Client: How does a nanobody grip a site where small hydrophobic side chains sit among hydroxyls, a histidine and charged groups? Covering the greasy parts can strip water from their polar neighbours. The target is a PepSY domain-containing protein from Betaproteobacteria.

Target sequence: MKIATLLAITTLAASSFSMADNYYCATHPKSEWLAGSVAHTKIVAMGYKVKEFKESGNCYKIEGWNKEGQKVDVYFDPKTLDLVKSKLDD

Starting nanobody: QVQLVETGGGLVQPGGSLRLSCTASGFTSSNDFMNWVRQAPGKGLEWLSGIDVKSGTTYYVDSVKGRFTISRDNAKNTLYLQMNSLQPDDTAVYFCARLSYYDDSYSNYKLYWGQGTQVTVSS

In silico complex, binder last:
Amino acid sequence: MKIATLLAITTLAASSFSMADNYYCATHPKSEWLAGSVAHTKIVAMGYKVKEFKESGNCYKIEGWNKEGQKVDVYFDPKTLDLVKSKLDD
Amino acid sequence: QVQLVETGGGLVQPGGSLRLSCTASGFTSSNDFMNWVRQAPGKGLEWLSGIDVKSGTTYYVDSVKGRFTISRDNAKNTLYLQMNSLQPDDTAVYFCARLSYYDDSYSNYKLYWGQGTQVTVSS
């Protein structure tokens, strides 16, 4: 009985997360995410200039500039750092 | 004011070893991530290894695990990269890069680069 009650509460909380976020990336357990500083350094090494770096839903997201100097929002898979979405930021 | 200086590059034969050093000066930040990055001729930057200065946790790209070891001497403000079993495709300019954080967020940072040191693996 206690375990079933806790699971029900946990399930409702998980459902709340799903409704609140834009999820562009594949879902990975947080323990599988690249460390933020590793991801940050790799993104800058790709040629981005980073104004803001944060977690956004199930992605790492940057706001900054690409190699061409265009202002962009870019979403990276937090495990593989594959580029998932890039948007010009007008 | 702030400075990163790499040393220890040079010419080595295949199978050989080198130890790179990166001496930091002028840094006042309290939470930094130090890195080794390389650029082979005609290629982009390749991140190799990093160390969290505060925790001492180390990270490696899979291609160098077991051959390269990152370490730091806090008293000397010096980062090291021990490179063993070097092969011709390890030939590159090696850069020390330091990501300094100025608060508890990932958004208030600056990335500093050294001038690089040439490593050439050739018989």

Consultant: That mixture lies along a target helix carrying S37, V38, H40, T41 and V44, and a neighbouring strand from V50 to F53. Numbering is sequential along each chain and follows no antibody scheme. All structures and binding outcomes here are computed rather than measured. Each variant is built on and compared with the reference, the best design so far.

Client: What does F33Y+Y106D do to the starting nanobody?

Consultant: Predicted binding is greatly reduced. In the reference, F33 in CDR1 rests on target S37 and V38, and Y106 in CDR3 on target G36 and F53. The variant adds a hydroxyl to one ring and replaces the other with a charge. It yields no reliable complex, and neither substitution can be blamed individually.

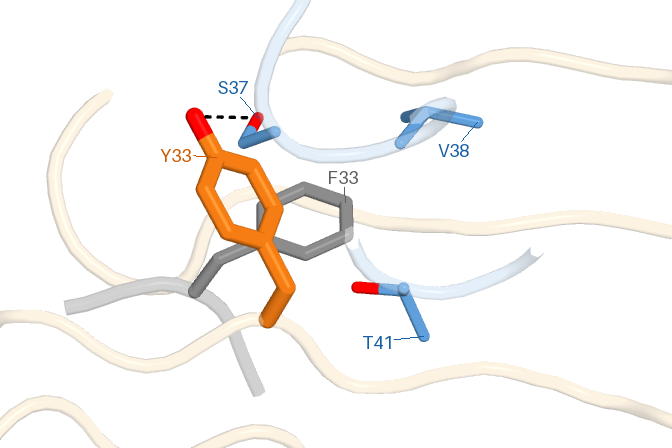
F33Y near target S37, V38 and T41, with the old side chain gray, the new one orange and target residues blue. Each close-up shows one of several predicted models, with close polar atoms joined by dashes; a bond that most other predictions lack is treated as absent in the text.

Client: And F33Y+Y106Q?

Consultant: It also ranks far lower, again without a dependable binding geometry. Glutamine is neutral, so negative charge at binder position 106 cannot account for both results. The cause could be the lost ring there, the added hydroxyl at 33, or both.

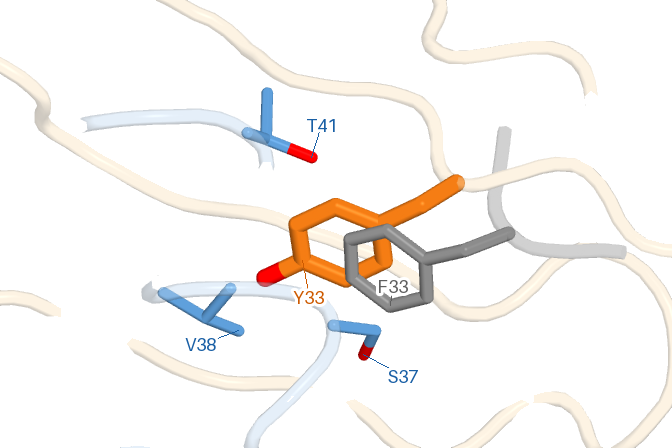
F33Y beside target S37, V38 and T41.

Client: How does L111K in CDR3 fare?

Consultant: It underperforms in silico. Lysine touches target V44, as leucine does, while nearby contacts rearrange: binder L99 moves from target H40 to T41, and framework W47 loses target T41. A charged group is plausibly a poor neighbour for the hydrophobic valine.

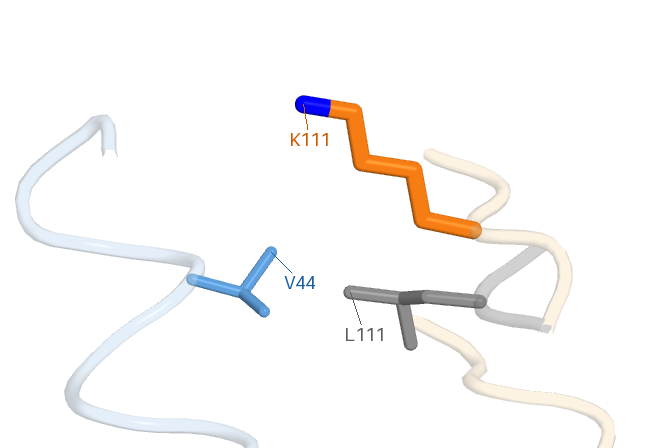
L111K beside target V44.

Client: What about S107T, in the same loop?

Consultant: Predicted binding is essentially unchanged, so serine stays. Serine lies against target E52, whereas threonine, with its extra methyl, meets target K51. This part of the strand seems to accept either small hydroxyl side chain.

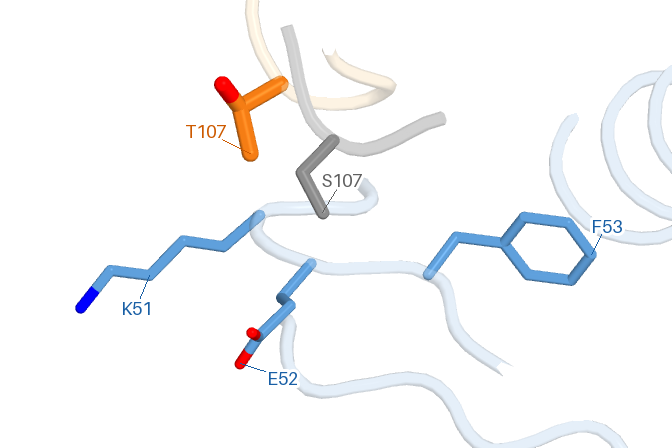
S107T with target K51, E52 and F53.

Client: What happens with Y106F+L111M?

Consultant: It outperforms the starting design in silico and becomes the reference. Without its hydroxyl, ring 106 keeps target F53 and exchanges target G36 for H40. Methionine retains leucine's contact with target V44. A less polar ring and a more flexible hydrophobic chain may each fit better, but their contributions cannot be separated.

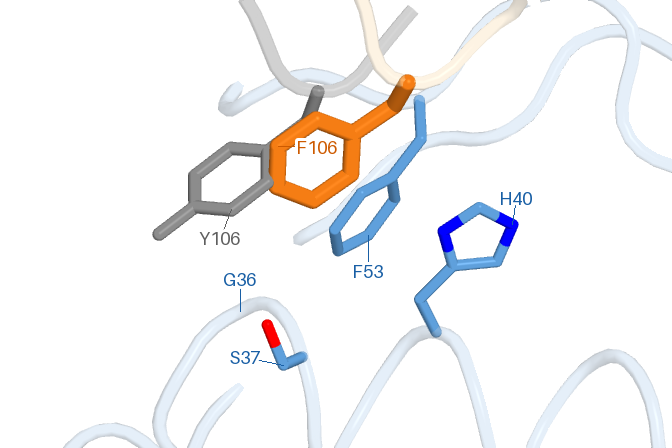
Y106F among target G36, S37, H40 and F53.

Client: And Y109F on that background?

Consultant: This CDR3 substitution is expected to enhance affinity, and it is carried forward. Tyrosine touches target H40, V44 and V50 and hydrogen-bonds to the V50 backbone. Phenylalanine gives up that bond and lies against target H40, V50 and K51, while framework L45 and W47 regain target A45 and T41, respectively. The bond may not repay the cost of taking the hydroxyl out of water.

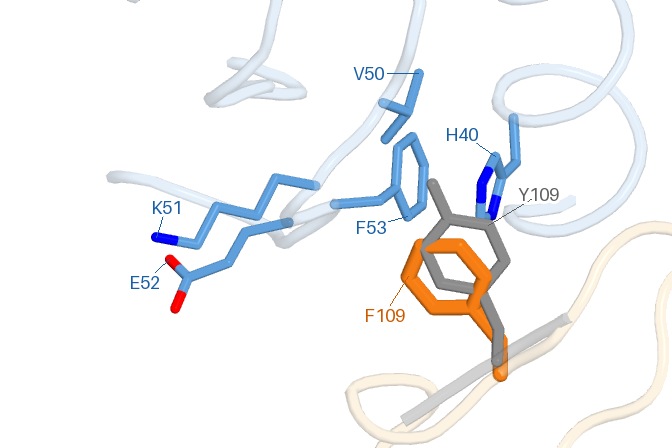
Y109F with target H40, V50, K51, E52 and F53, the old binder overlaid on the new pose.

Client: What does S55T in CDR2 do?

Consultant: It ranks about level with the reference and is not kept. Neither serine nor threonine makes a lasting contact with the target, so the added methyl presumably has nothing to engage.

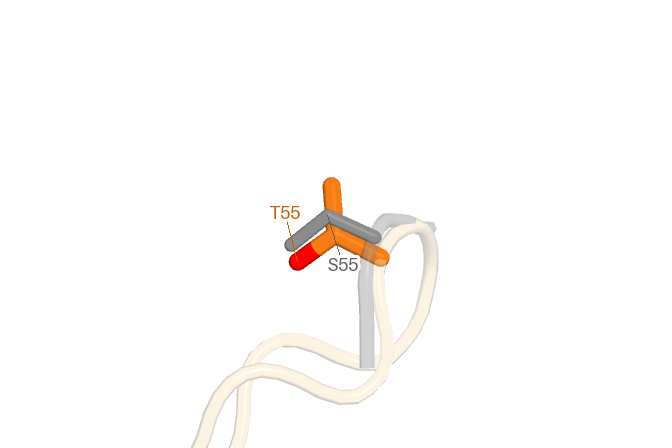
S55T, with no target residue close enough to draw.

Client: How about Y59F, also in CDR2?

Consultant: Predicted binding is reduced, so tyrosine remains. Both rings sit against target A35 and V38, and the contacts do not explain the difference. Removing a tyrosine hydroxyl evidently has to be judged position by position.

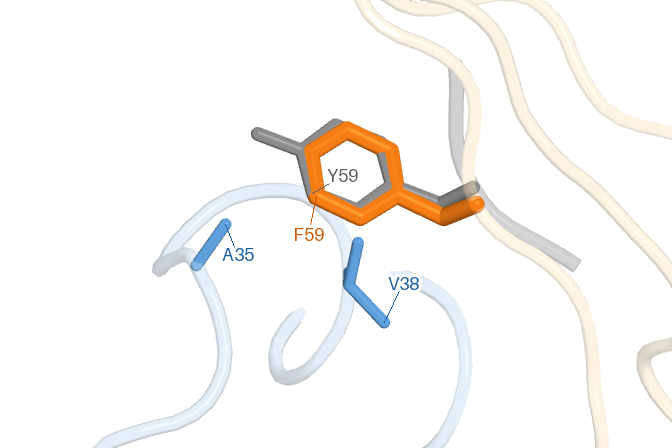
Y59F beside target A35 and V38.

Client: What comes of Y101F+F109Y?

Consultant: It underperforms by a wide margin in silico. Binder Y101, in CDR3, hydrogen-bonds to target H40, which phenylalanine merely touches. The restored Y109 recovers its bond to the target V50 backbone, and the nanobody shifts on the site. Reversing the favorable Y109F probably explains some of the loss, so the cost of Y101F alone is unknown.

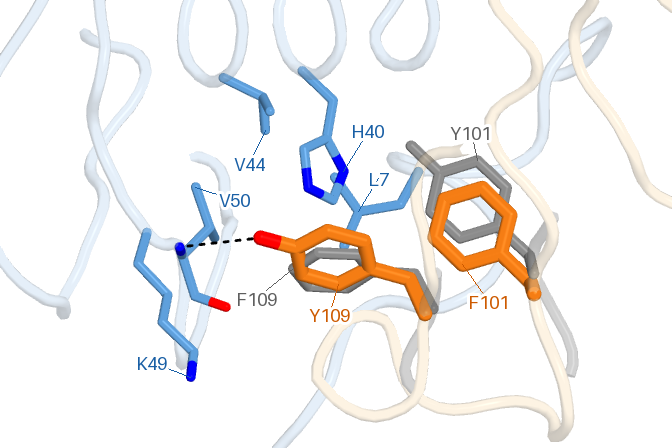
Y101F+F109Y with target L7, H40, V44, K49 and V50, the old binder overlaid on the new pose.

Client: And F33N+Y101N?

Consultant: That variant ranks lower. N33 hydrogen-bonds to target S37 but loses the ring's contact with target V38, and the short N101 no longer engages target H40. Binder N35 and D52 gain hydrogen bonds to target T41 and S37, respectively, which apparently fail to make up for replacing both rings.

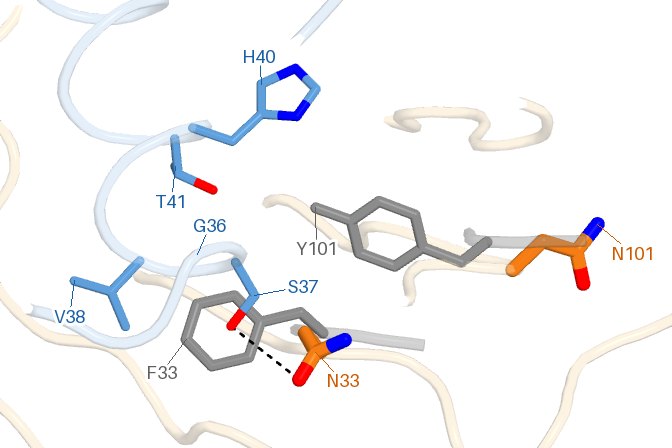
F33N+Y101N near target G36, S37, V38, H40 and T41.

Client: What about F33S by itself?

Consultant: Predicted binding is about the same, and the reference keeps F33. Serine still touches target S37 and V38, and adds hydrogen bonds to the S37 backbone and to target T41. Binder N35 and D52 again form their extra bonds. A polar network seems able to stand in for the ring here, without surpassing it.

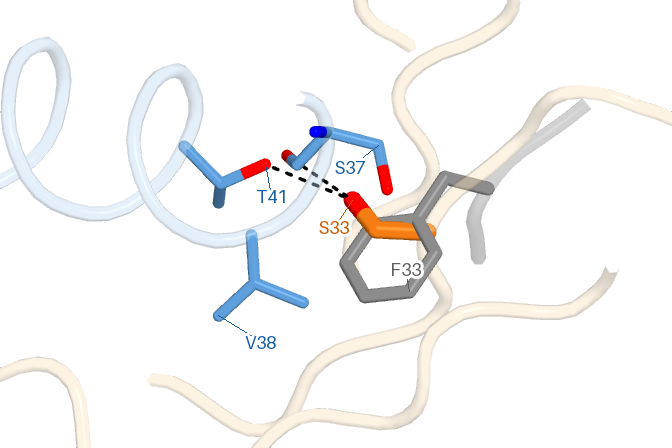
F33S beside target S37, V38 and T41.

Client: How does L99D in CDR3 turn out?

Consultant: It is expected to reduce affinity sharply. Leucine rests against target H40. Aspartate hydrogen-bonds to that histidine, but the binding geometry shifts and binder Y101 loses its own bond to it. Burying a carboxylate probably costs more than the new bond returns.

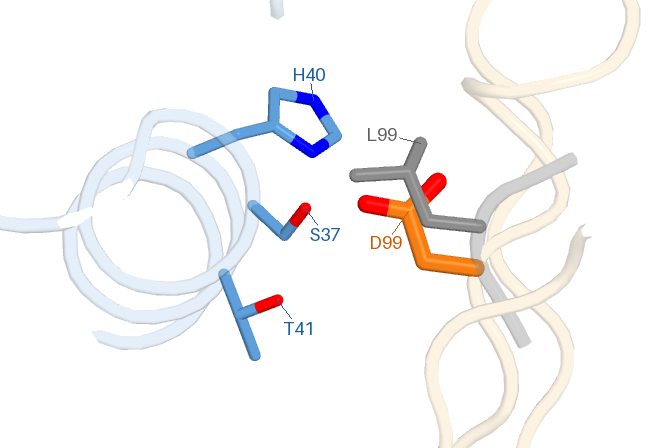
L99D with target S37, H40 and T41.

Client: What is the result for F33N+M111L?

Consultant: It ranks far below the reference. There, F33 covers target S37 and V38, and M111 spans target T41 and V44. The variant cannot be placed reliably, so its contacts are unknown. Disturbing two holds on the helix together may be too much, although leucine at 111 is tolerated in the starting design.

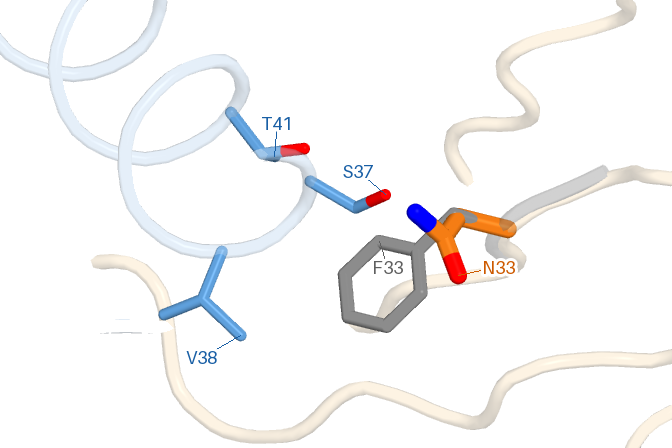
F33N near target S37, V38 and T41, the variant overlaid on the earlier design's pose.

Client: And L99Y?

Consultant: Predicted binding is greatly reduced. Leucine's contact with target H40 gives way to no trustworthy arrangement at all. Tyrosine may be too bulky for the space. Taken with L99D, this suggests that the position suits a moderately sized, nonpolar side chain.

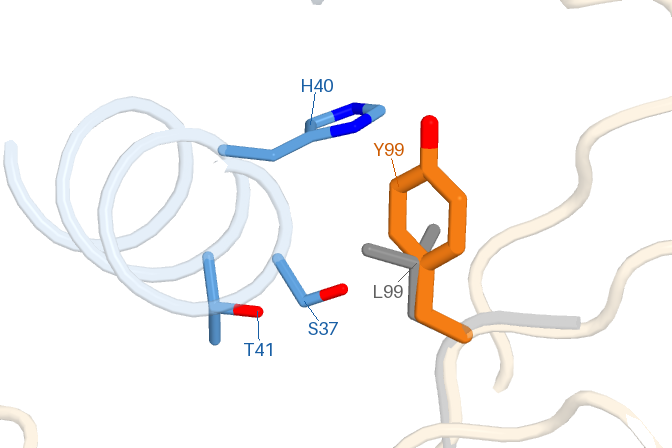
L99Y near target S37, H40 and T41, the variant overlaid on the earlier design's pose.

Client: What does N35T in CDR1 do?

Consultant: It ranks higher and becomes the reference. Threonine touches target T41, as asparagine does, but its neighbours adjust: binder F33 and L99 now reach T41 too, and framework W47 hydrogen-bonds to it. Binder Y101 loses its bond to target H40, and M111 leaves target V44. The shorter, branched side chain may let the nanobody close more snugly around target T41.

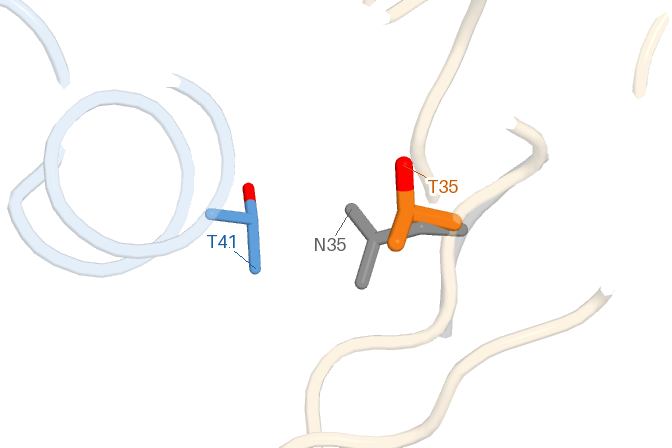
N35T beside target T41.

Client: How does F33M compare?

Consultant: It underperforms in silico and is dropped. Phenylalanine spans target S37, V38 and T41, whereas methionine reaches only S37. Binder M111 also loses target T41, and Y101 switches its hydrogen bond from target S37 to H40. Methionine seems to offer neither the ring's broad coverage nor serine's compensating hydrogen bonds.

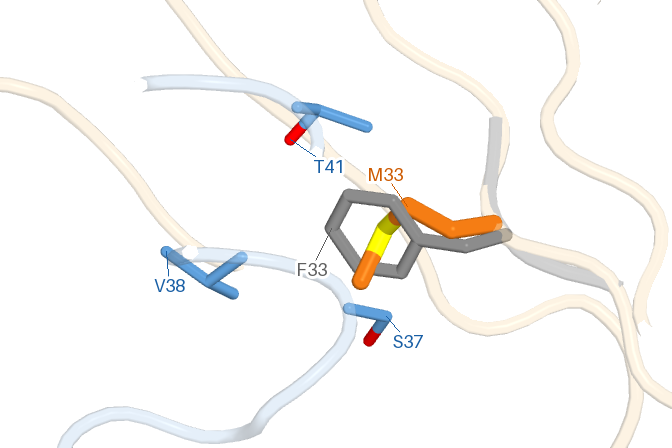
F33M with target S37, V38 and T41.

Client: Which design is best overall?

Consultant: The one carrying N35T+Y106F+Y109F+L111M. It ranks far higher than the start, and its interface is predicted with confidence.

Final nanobody: QVQLVETGGGLVQPGGSLRLSCTASGFTSSNDFMTWVRQAPGKGLEWLSGIDVKSGTTYYVDSVKGRFTISRDNAKNTLYLQMNSLQPDDTAVYFCARLSYYDDSFSNFKMYWGQGTQVTVSS

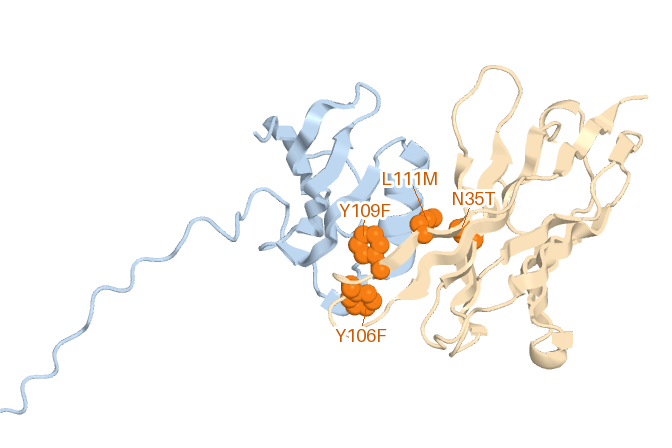
The whole final complex, with the target pale blue, the binder pale orange and side chains that differ from the start as orange spheres.

Client: So what does this target want from a binder?

Consultant: The predictions favor a close-fitting, largely nonpolar surface around the helix, centred on target T41. Binder F33, T35, W47, L99 and M111 all meet that residue. Threonine is preferred to asparagine at 35, and leucine to a charged or bulky replacement at 99. Position 33 suits phenylalanine, though serine matches it in the N35 background. Framework L45 and W113 extend the coverage to target A45 and V44.

Toward the strand, the predictions favor phenylalanine at binder position 109, against target H40, V50 and K51. F106 and M111 are supported only as a pair, and F106 has no steady contact in the final complex. Tyrosine is favored at 59, over target A35 and V38. It is also prudent to keep Y101, which finally hydrogen-bonds to target S37, although no variant isolates its role.

The computed results argue against aspartate or tyrosine at 99, lysine at 111, methionine at 33, and pairing F33Y with a polar, non-aromatic residue at 106. They also discourage adding hydrogen bonds for their own sake, since on this surface a new bond often fails to outweigh what is given up to make it.